A tyrosine on a helix, next to a glycine, marks this site on a thiamine pyrophosphate enzyme N-terminal TPP-binding domain-containing protein from Thermoplasmatales. The binder is a helical miniprotein of 67 residues.

Target: MVSYTKKILEFLKSSGINDIFMVSGTDYASFIEEYSKGGDFPNIIVIPHEITAVSAALGYSMSSKIGVAFIHTTPGTANSIGIIMNAYSARRPLLIIAGRSPNTLKGDASRNLRIHWGQEAKDQGEMVRQWVKFEFEIRDRSQVIQTLKRAIRIAEEEPAGPVYISIPREITIDEAL

Starting binder: MSAVRYILYIYYARRYNGDADDLIDAFLRSPDPDQRDVAELAREHVGELSLDELLELARRIDERRRQ

Here is the predicted structure of the unmutated complex.
């Protein structure tokens, strides 16, 4: 069985994306682990702060079709609003992938981690909804690749702009493995 | 042309964020020699040189790598 983080990375590469910008920390440990095994993946550039990661993804969009940034949950989204507004106004294609609290009540990725309680927003996507062309909250693994395909198409369709996809922890931790 | 792309990431990160120090630091520690070379160039020159001047310097890095 192929890990779901591997499927996401392979999909991004197959879409012509060569570099992605990912915040450091434990939210995306499964992506870093899968990346270290090697494969046909984008380069992962790890950056400690969301504002820099999203801004670098904007820089990517200036020389390529779509920039991609992986940010943390609610605090990461809140920290990125200004840059997302800039992408919207500049008509630049940008894919923001954010973590979100787990949907499941069972499993290792459940809501038993205290940090999730302190960081959960009532509606995480609401923070950016005015400044993105498309926003979607992933609830099931079967939605991920289809949603990313649609989001990239929307982001690049004229007038180009940012799109925001939140992915719950159980998918970003690759619990299906 | 890796160095040309990398200097663009730094230039626009600075333009929209006000600085690019996190990205420059990440590149300085990178196993990718093109990222390290671009970070050294950017540390000295981003904020002082124009985009065209930065691109010319990055092109020289890319040119040397092909030889």
């Amino acid at each position: 069985m192929v890990s779901y983080t591997k499927k996401i990375l392979e999909f991004l590469k197959s879409s012509g994306i060569n570099d992605i910008f990912m915040v450091s920390g434990t939210d995306y440990a499964s992506f870093i682990e899968e990346y270290s095994k090697g494969g046909d993946f984008p380069n992962i550039i790890v950056i400690p702060h969301e504002i820099t990661a999203v801004s670098a993804a904007l820089g990517y969009s200036m020389s390529s079709k779509i920039g991609v940034a992986f940010i943390h949950t609610t605090p990461g989204t809140a920290n990125s609003i200004g840059i997302i507004m800039n992408a919207y106004s500049a008509r630049r294609p940008l894919l923001i992938i954010a973590g979100r609290s787990p949907n499941t009540l069972k499993g290792d990725a459940s809501r038993n981690l205290r940090i999730h309680w302190g960081q959960e927003a009532k509606d995480q996507g609401e923070m950016v909804r005015q400044w993105v062309k498309f926003e979607f909250e992933i609830r099931d693994r079967s939605q991920v690749i289809q949603t990313l395909k649609r989001a990239i198409r929307i982001a690049e369709e004229e007038p180009a702009g940012p799109v925001y996809i939140s992915i719950p922890r159980e998918i970003t931790i690759d619990e299906a493995l | 042309m890796s160095a040309v792309r990398y200097i663009l990431y730094i230039y626009y990160a600075r333009r929209y964020n006000g600085d690019a120090d996190d990205l420059i630091d990440a590149f300085l520690r990178s196993p990718d020699p093109d990222q390290r070379d671009v970070a050294e160039l950017a540390r000295e020159h981003v904020g002082e040189l124009s985009l065209d001047e930065l691109l010319e310097l990055a092109r020289r890095i890319d040119e040397r790598r092909r030889q």

All structures and effects on binding are computed, not measured. Every mutation is in the binder, and the starting design is the first running best.

## Step 1

What happens to binding with histidine in place of Arg5 and serine in place of Ala13?

Result: Predicted binding gets weaker. Arg5 only grazes target Asp19 and Ser63, while Ala13 rests against target Ser55. The variant cannot be placed reliably, so the cause stays open.

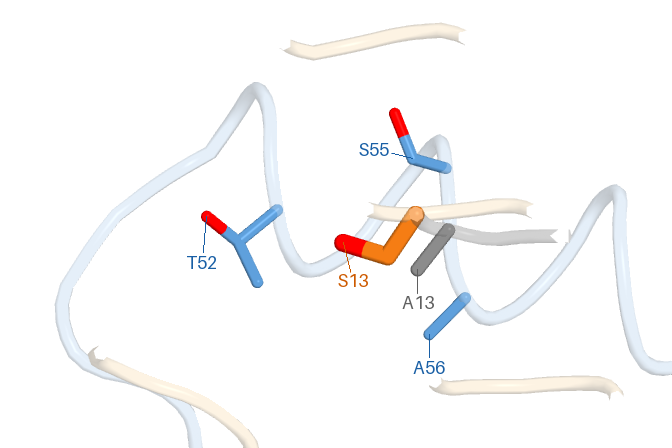
Serine (orange) in place of Ala13 (gray), with target Thr52, Ser55 and Ala56 (blue). Each close-up shows one of several predicted models, with close polar atoms joined by dashes; the description keeps to bonds found in a majority of the models.

## Step 2

Is the variant with threonine in place of Tyr6 and serine in place of Leu8 a stronger binder than the running best?

Result: No, it is predicted to be weaker. Both original first-helix residues touch the target lightly, Tyr6 at Asp19 and Asn43, Leu8 at Gly59 and Ser63. No dependable structure shows which mutation matters.

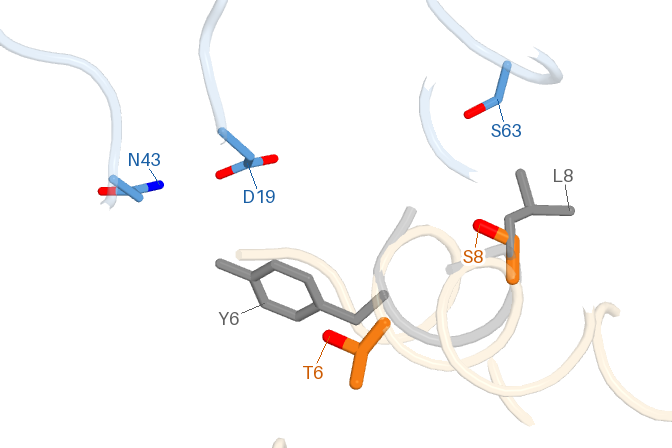
Threonine and serine replacing Tyr6 and Leu8, with target Asp19, Asn43 and Ser63.

## Step 3

True or false: isoleucine in place of Ala26 would favor binding.

Result: True, as modelled, and the mutation is kept. On the second helix, alanine hardly reaches target Val46, whereas isoleucine settles against target Ile47. The larger side chain probably covers this hydrophobic strand better.

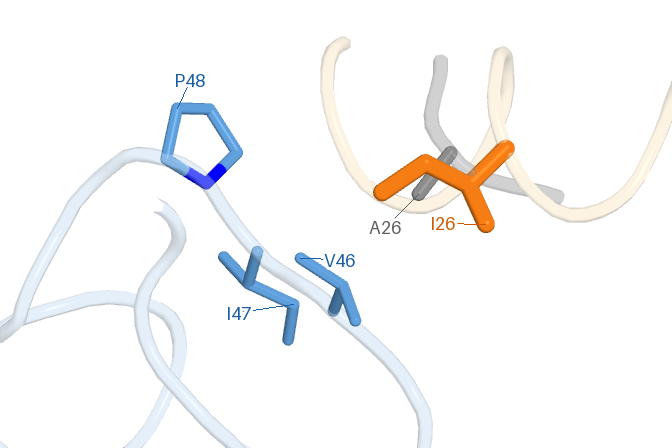
Isoleucine replacing Ala26, with target Val46, Ile47 and Pro48.

## Step 4

What happens to binding with leucine in place of Tyr12 and phenylalanine in place of Leu23?

Result: It is predicted to fall sharply. Tyr12 covers target Gly59 and Met62, and Leu23 meets target Ile47. Either patch may be disturbed, but the variant's placement is too uncertain to tell.

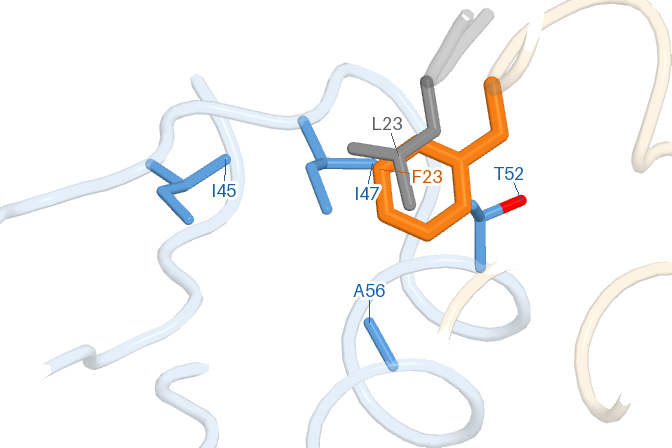
Phenylalanine replacing Leu23, with target Ile45, Ile47, Thr52 and Ala56.

## Step 5

Can the variant with methionine in place of Tyr16 and glutamate in place of Asp22 out-bind the running best?

Result: Yes, in the prediction, and both mutations carry forward. Flexible methionine keeps tyrosine's contacts with target Leu58, Ile83 and Asn86 and adds Ser55. Where aspartate skims the target, the longer glutamate lies against its Pro48 and hydrogen-bonds to its His49 and Thr52. Either could explain the gain.

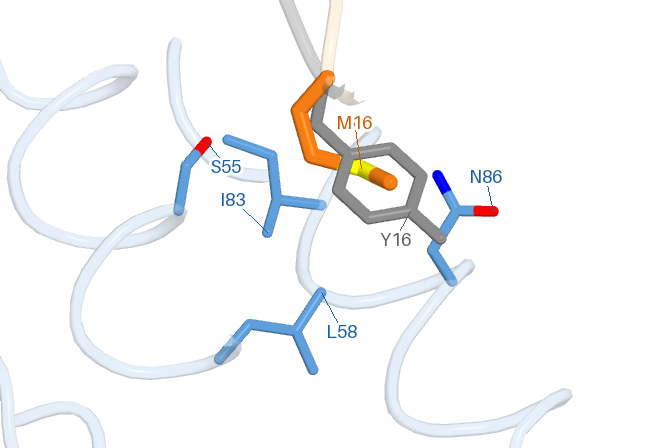
Methionine replacing Tyr16, with target Ser55, Leu58, Ile83 and Asn86.

## Step 6

Are alanine in place of Tyr9 and methionine in place of Gln35 likely to strengthen binding?

Result: Yes, predicted binding improves, and both are kept. Alanine gives up tyrosine's hydrogen bond to target Asp19 and much of its packing, retaining target Phe21 and Ala56. Met35, on the third helix, presses against target Ile45, which glutamine only brushes. Binder Arg5 trades a salt bridge with target Asp19 for a hydrogen bond to the target's Ser63 backbone. Reduced crowding and added hydrophobic contact are both plausible causes.

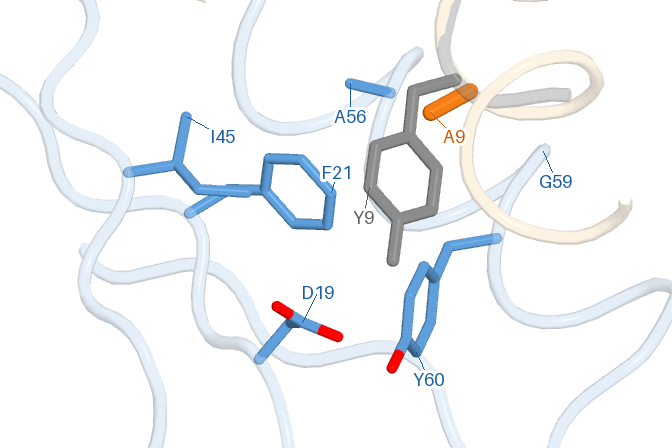
Alanine replacing Tyr9, with target Asp19, Phe21, Ala56 and Tyr60.

## Step 7

True or false: glutamine in place of Leu23 and leucine in place of Met35 would favor binding.

Result: False; predicted binding is far weaker. Leu23 and Met35 cover target Ile47 and Ile45, respectively. Polar glutamine may suit that greasy strand poorly, though no reliable complex emerges to support this.

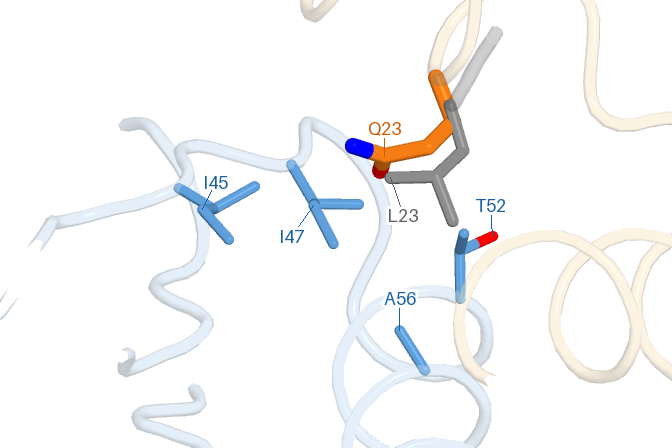
Glutamine replacing Leu23, with target Ile45, Ile47, Thr52 and Ala56.

## Step 8

What happens to binding with phenylalanine in place of Leu8 and serine in place of Met16?

Result: It is expected to go down. Phenylalanine keeps target Met62 and Ser63 but loses Gly59. Serine seems too short to replace methionine's packing against target Ser55, Ile83 and Asn86. Either loss could matter.

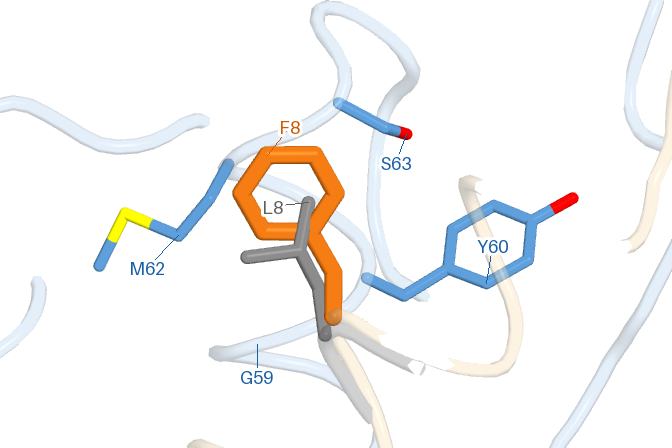
Phenylalanine replacing Leu8, with target Gly59, Met62 and Ser63.

## Step 9

Can the variant with isoleucine in place of Met16 out-bind the running best?

Result: No, it ties in the prediction, so methionine stays. Isoleucine holds target Ser55 and Ile83 but loses Asn86, while binder Asn17 gains a hydrogen bond to the target's Ile51 backbone. Gains and losses may cancel.

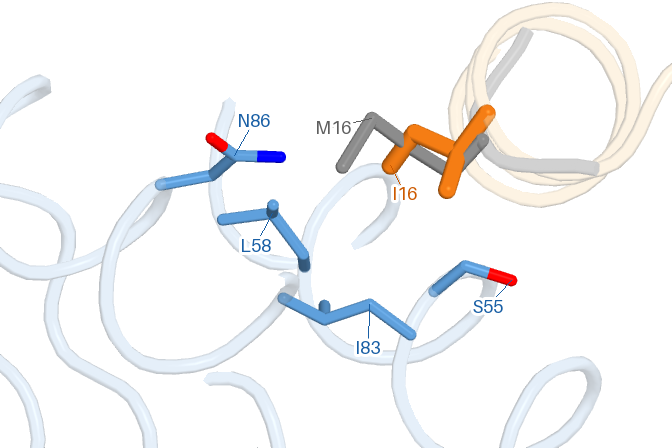
Isoleucine replacing Met16, with target Ser55, Ile83 and Asn86.

## Step 10

Are leucine in place of Val4 and tyrosine in place of Phe27 likely to strengthen binding?

Result: No, modelled binding weakens. Leucine makes firmer contact with target Ser63, but binder Arg5 loses its hold there. Tyrosine gives up phenylalanine's packing against target Ile45 and merely grazes Phe21, perhaps because its hydroxyl fits that nonpolar surface poorly.

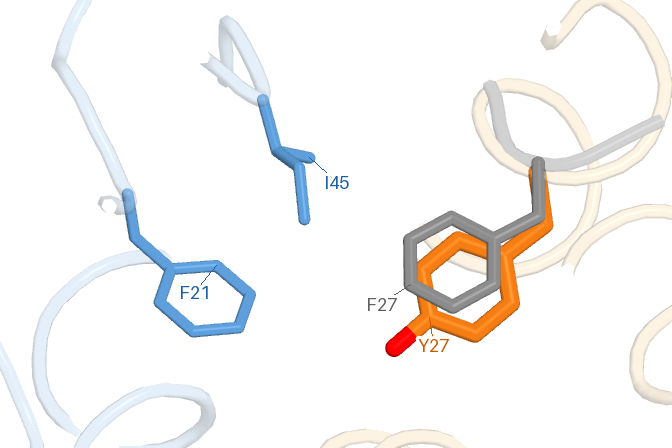
Tyrosine replacing Phe27, with target Phe21 and Ile45.

## Step 11

What happens to binding if we go with phenylalanine in place of Leu8 and proline in place of Glu22?

Result: Predicted binding gets much weaker. Here phenylalanine keeps leucine's partners, but proline loses glutamate's contact with target Pro48, and binder Arg5 loses its bond to target Ser63. Lacking a backbone amide hydrogen, proline may also unsettle the second helix.

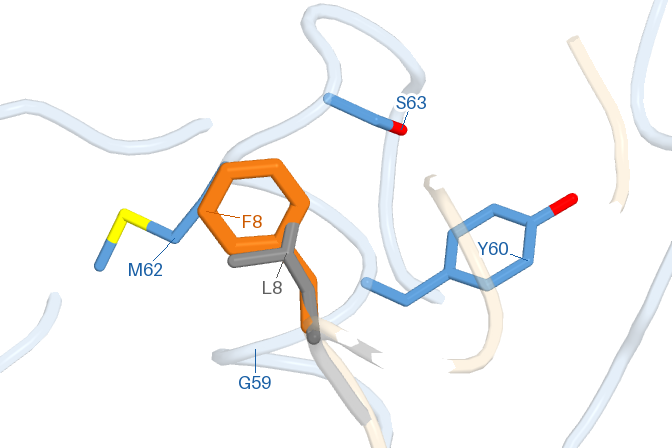
Phenylalanine replacing Leu8, with target Gly59, Tyr60, Met62 and Ser63.

## Step 12

Is the variant with isoleucine in place of Leu8 a stronger binder than the running best?

Result: No, it is computed to be far weaker. Leucine spans target Gly59, Met62 and Ser63; isoleucine retains only Met62, and binder Arg5 again loses its hydrogen bond. The two side chains are isomers, so shape probably matters: isoleucine branches closer to the backbone.

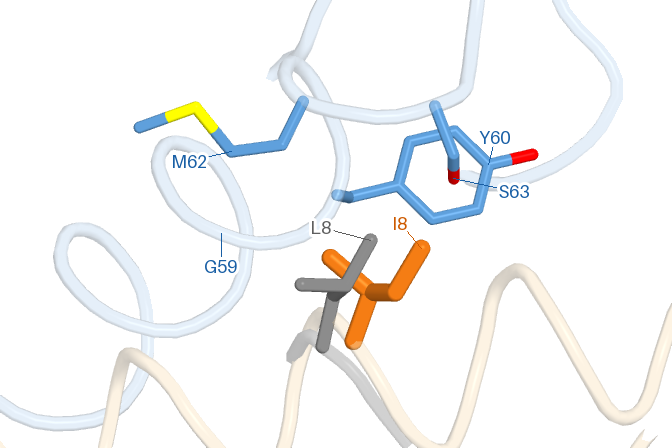
Isoleucine replacing Leu8, with target Gly59, Met62 and Ser63.

## Step 13

True or false: valine in place of Leu8 and alanine in place of Leu23 would favor binding.

Result: False; the pair is predicted to disfavor it strongly. Shorter side chains may fail to reach the target's Gly59 patch and Ile47, where the leucines sit, though there is no trustworthy structure to check.

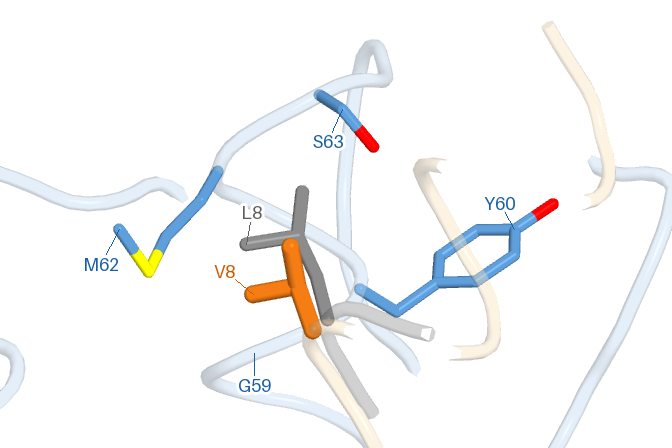
Valine replacing Leu8, with target Gly59, Met62 and Ser63.

## Step 14

What happens to binding with leucine in place of Ala9?

Result: Predicted binding drops steeply. Alanine's methyl group nestles against target Phe21 and Ala56, while the leucine variant finds no convincing placement. Size alone is a doubtful explanation, since earlier designs accommodate tyrosine here; leucine's branched shape may fit badly in the present interface.

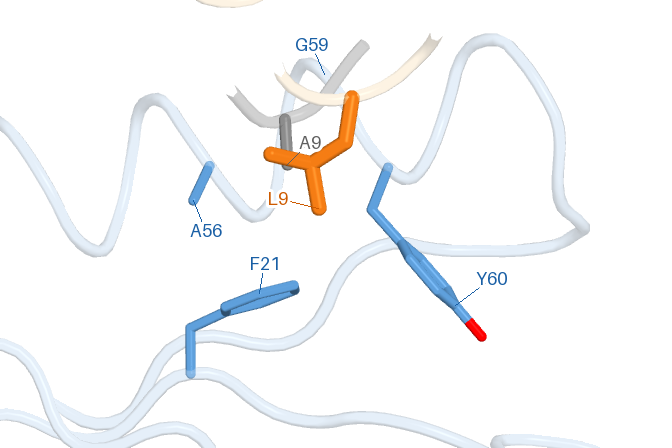
Leucine replacing Ala9, with target Phe21, Ala56, Gly59 and Tyr60.

## Step 15

Can the variant with glutamine in place of Leu8 out-bind the running best?

Result: No, it is predicted to fall short. Glutamine keeps target Met62 and hydrogen-bonds to the target's Ser63 backbone, but binder Arg5 loses its own bond there. The exchange apparently fails to repay the lost packing against target Gly59 and Ser63.

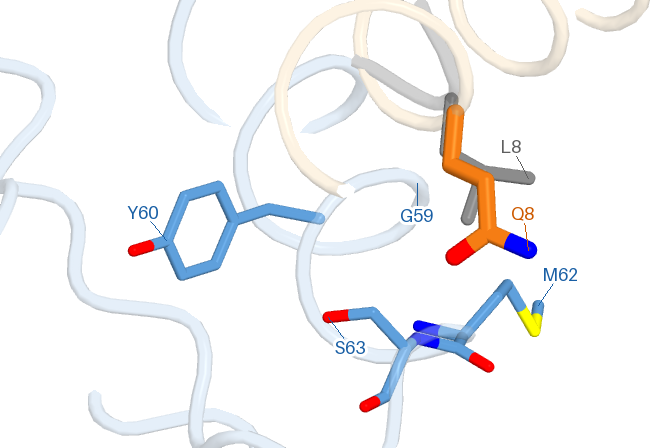
Glutamine replacing Leu8, with target Gly59, Met62 and Ser63.

## Step 16

Are asparagine in place of Met16 and phenylalanine in place of Leu23 likely to strengthen binding?

Result: No, modelled binding weakens greatly. Asparagine hydrogen-bonds to target Ser55 but abandons Ile83 and Asn86. Phenylalanine keeps target Ile47 and adds Phe21, Thr52 and Ala56, yet the backbone of binder Asp19 loses its hydrogen bond to target Thr52. The new contacts may come at the expense of better ones.

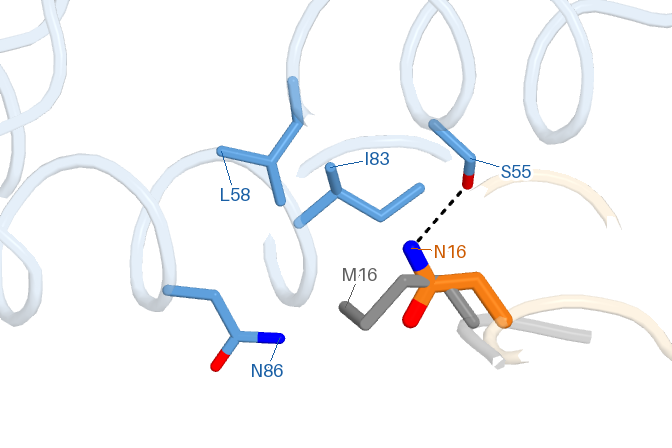
Asparagine replacing Met16, with target Ser55, Ile83 and Asn86.

## What the target wants

The overall best comes from step 6. It carries Ala9, Met16, Glu22, Ile26 and Met35 and is predicted to bind far better than the start, with a confidently modelled interface.

Final binder: MSAVRYILAIYYARRMNGDADELIDIFLRSPDPDMRDVAELAREHVGELSLDELLELARRIDERRRQ

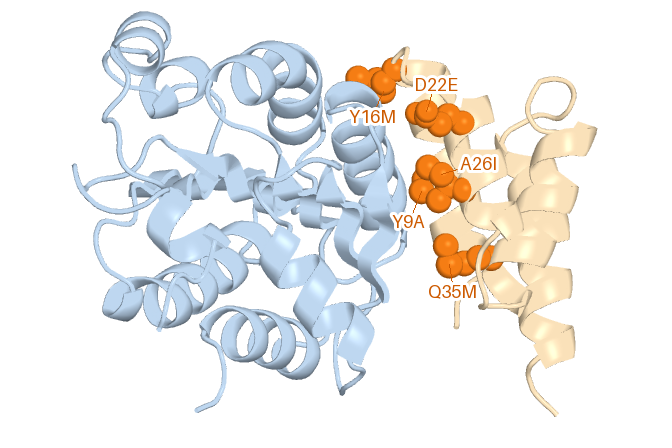
The final complex, with the target pale blue, the binder pale orange and mutated side chains as orange spheres.

Along the target's strand, the predictions favor hydrophobic cover: binder Leu23 and Ile26 over target Ile47, and binder Phe27 and Met35 over target Ile45. Only Ile26 has its benefit shown in isolation. Nearby, binder Glu22 reaches target Pro48.

Against the target's helices, they favor leucine specifically at binder position 8, alanine at 9, the retained Tyr12, and methionine or isoleucine at 16. Binder Arg5's hydrogen bond to the target's Ser63 backbone looks worth preserving, since its loss repeatedly accompanies weaker predicted binding.

The predictions argue against isoleucine or glutamine at binder position 8 and leucine at 9. More tentatively, because these mutations come in pairs, they also disfavor short polar residues at 16, proline at 22, tyrosine at 27 and replacing Leu23.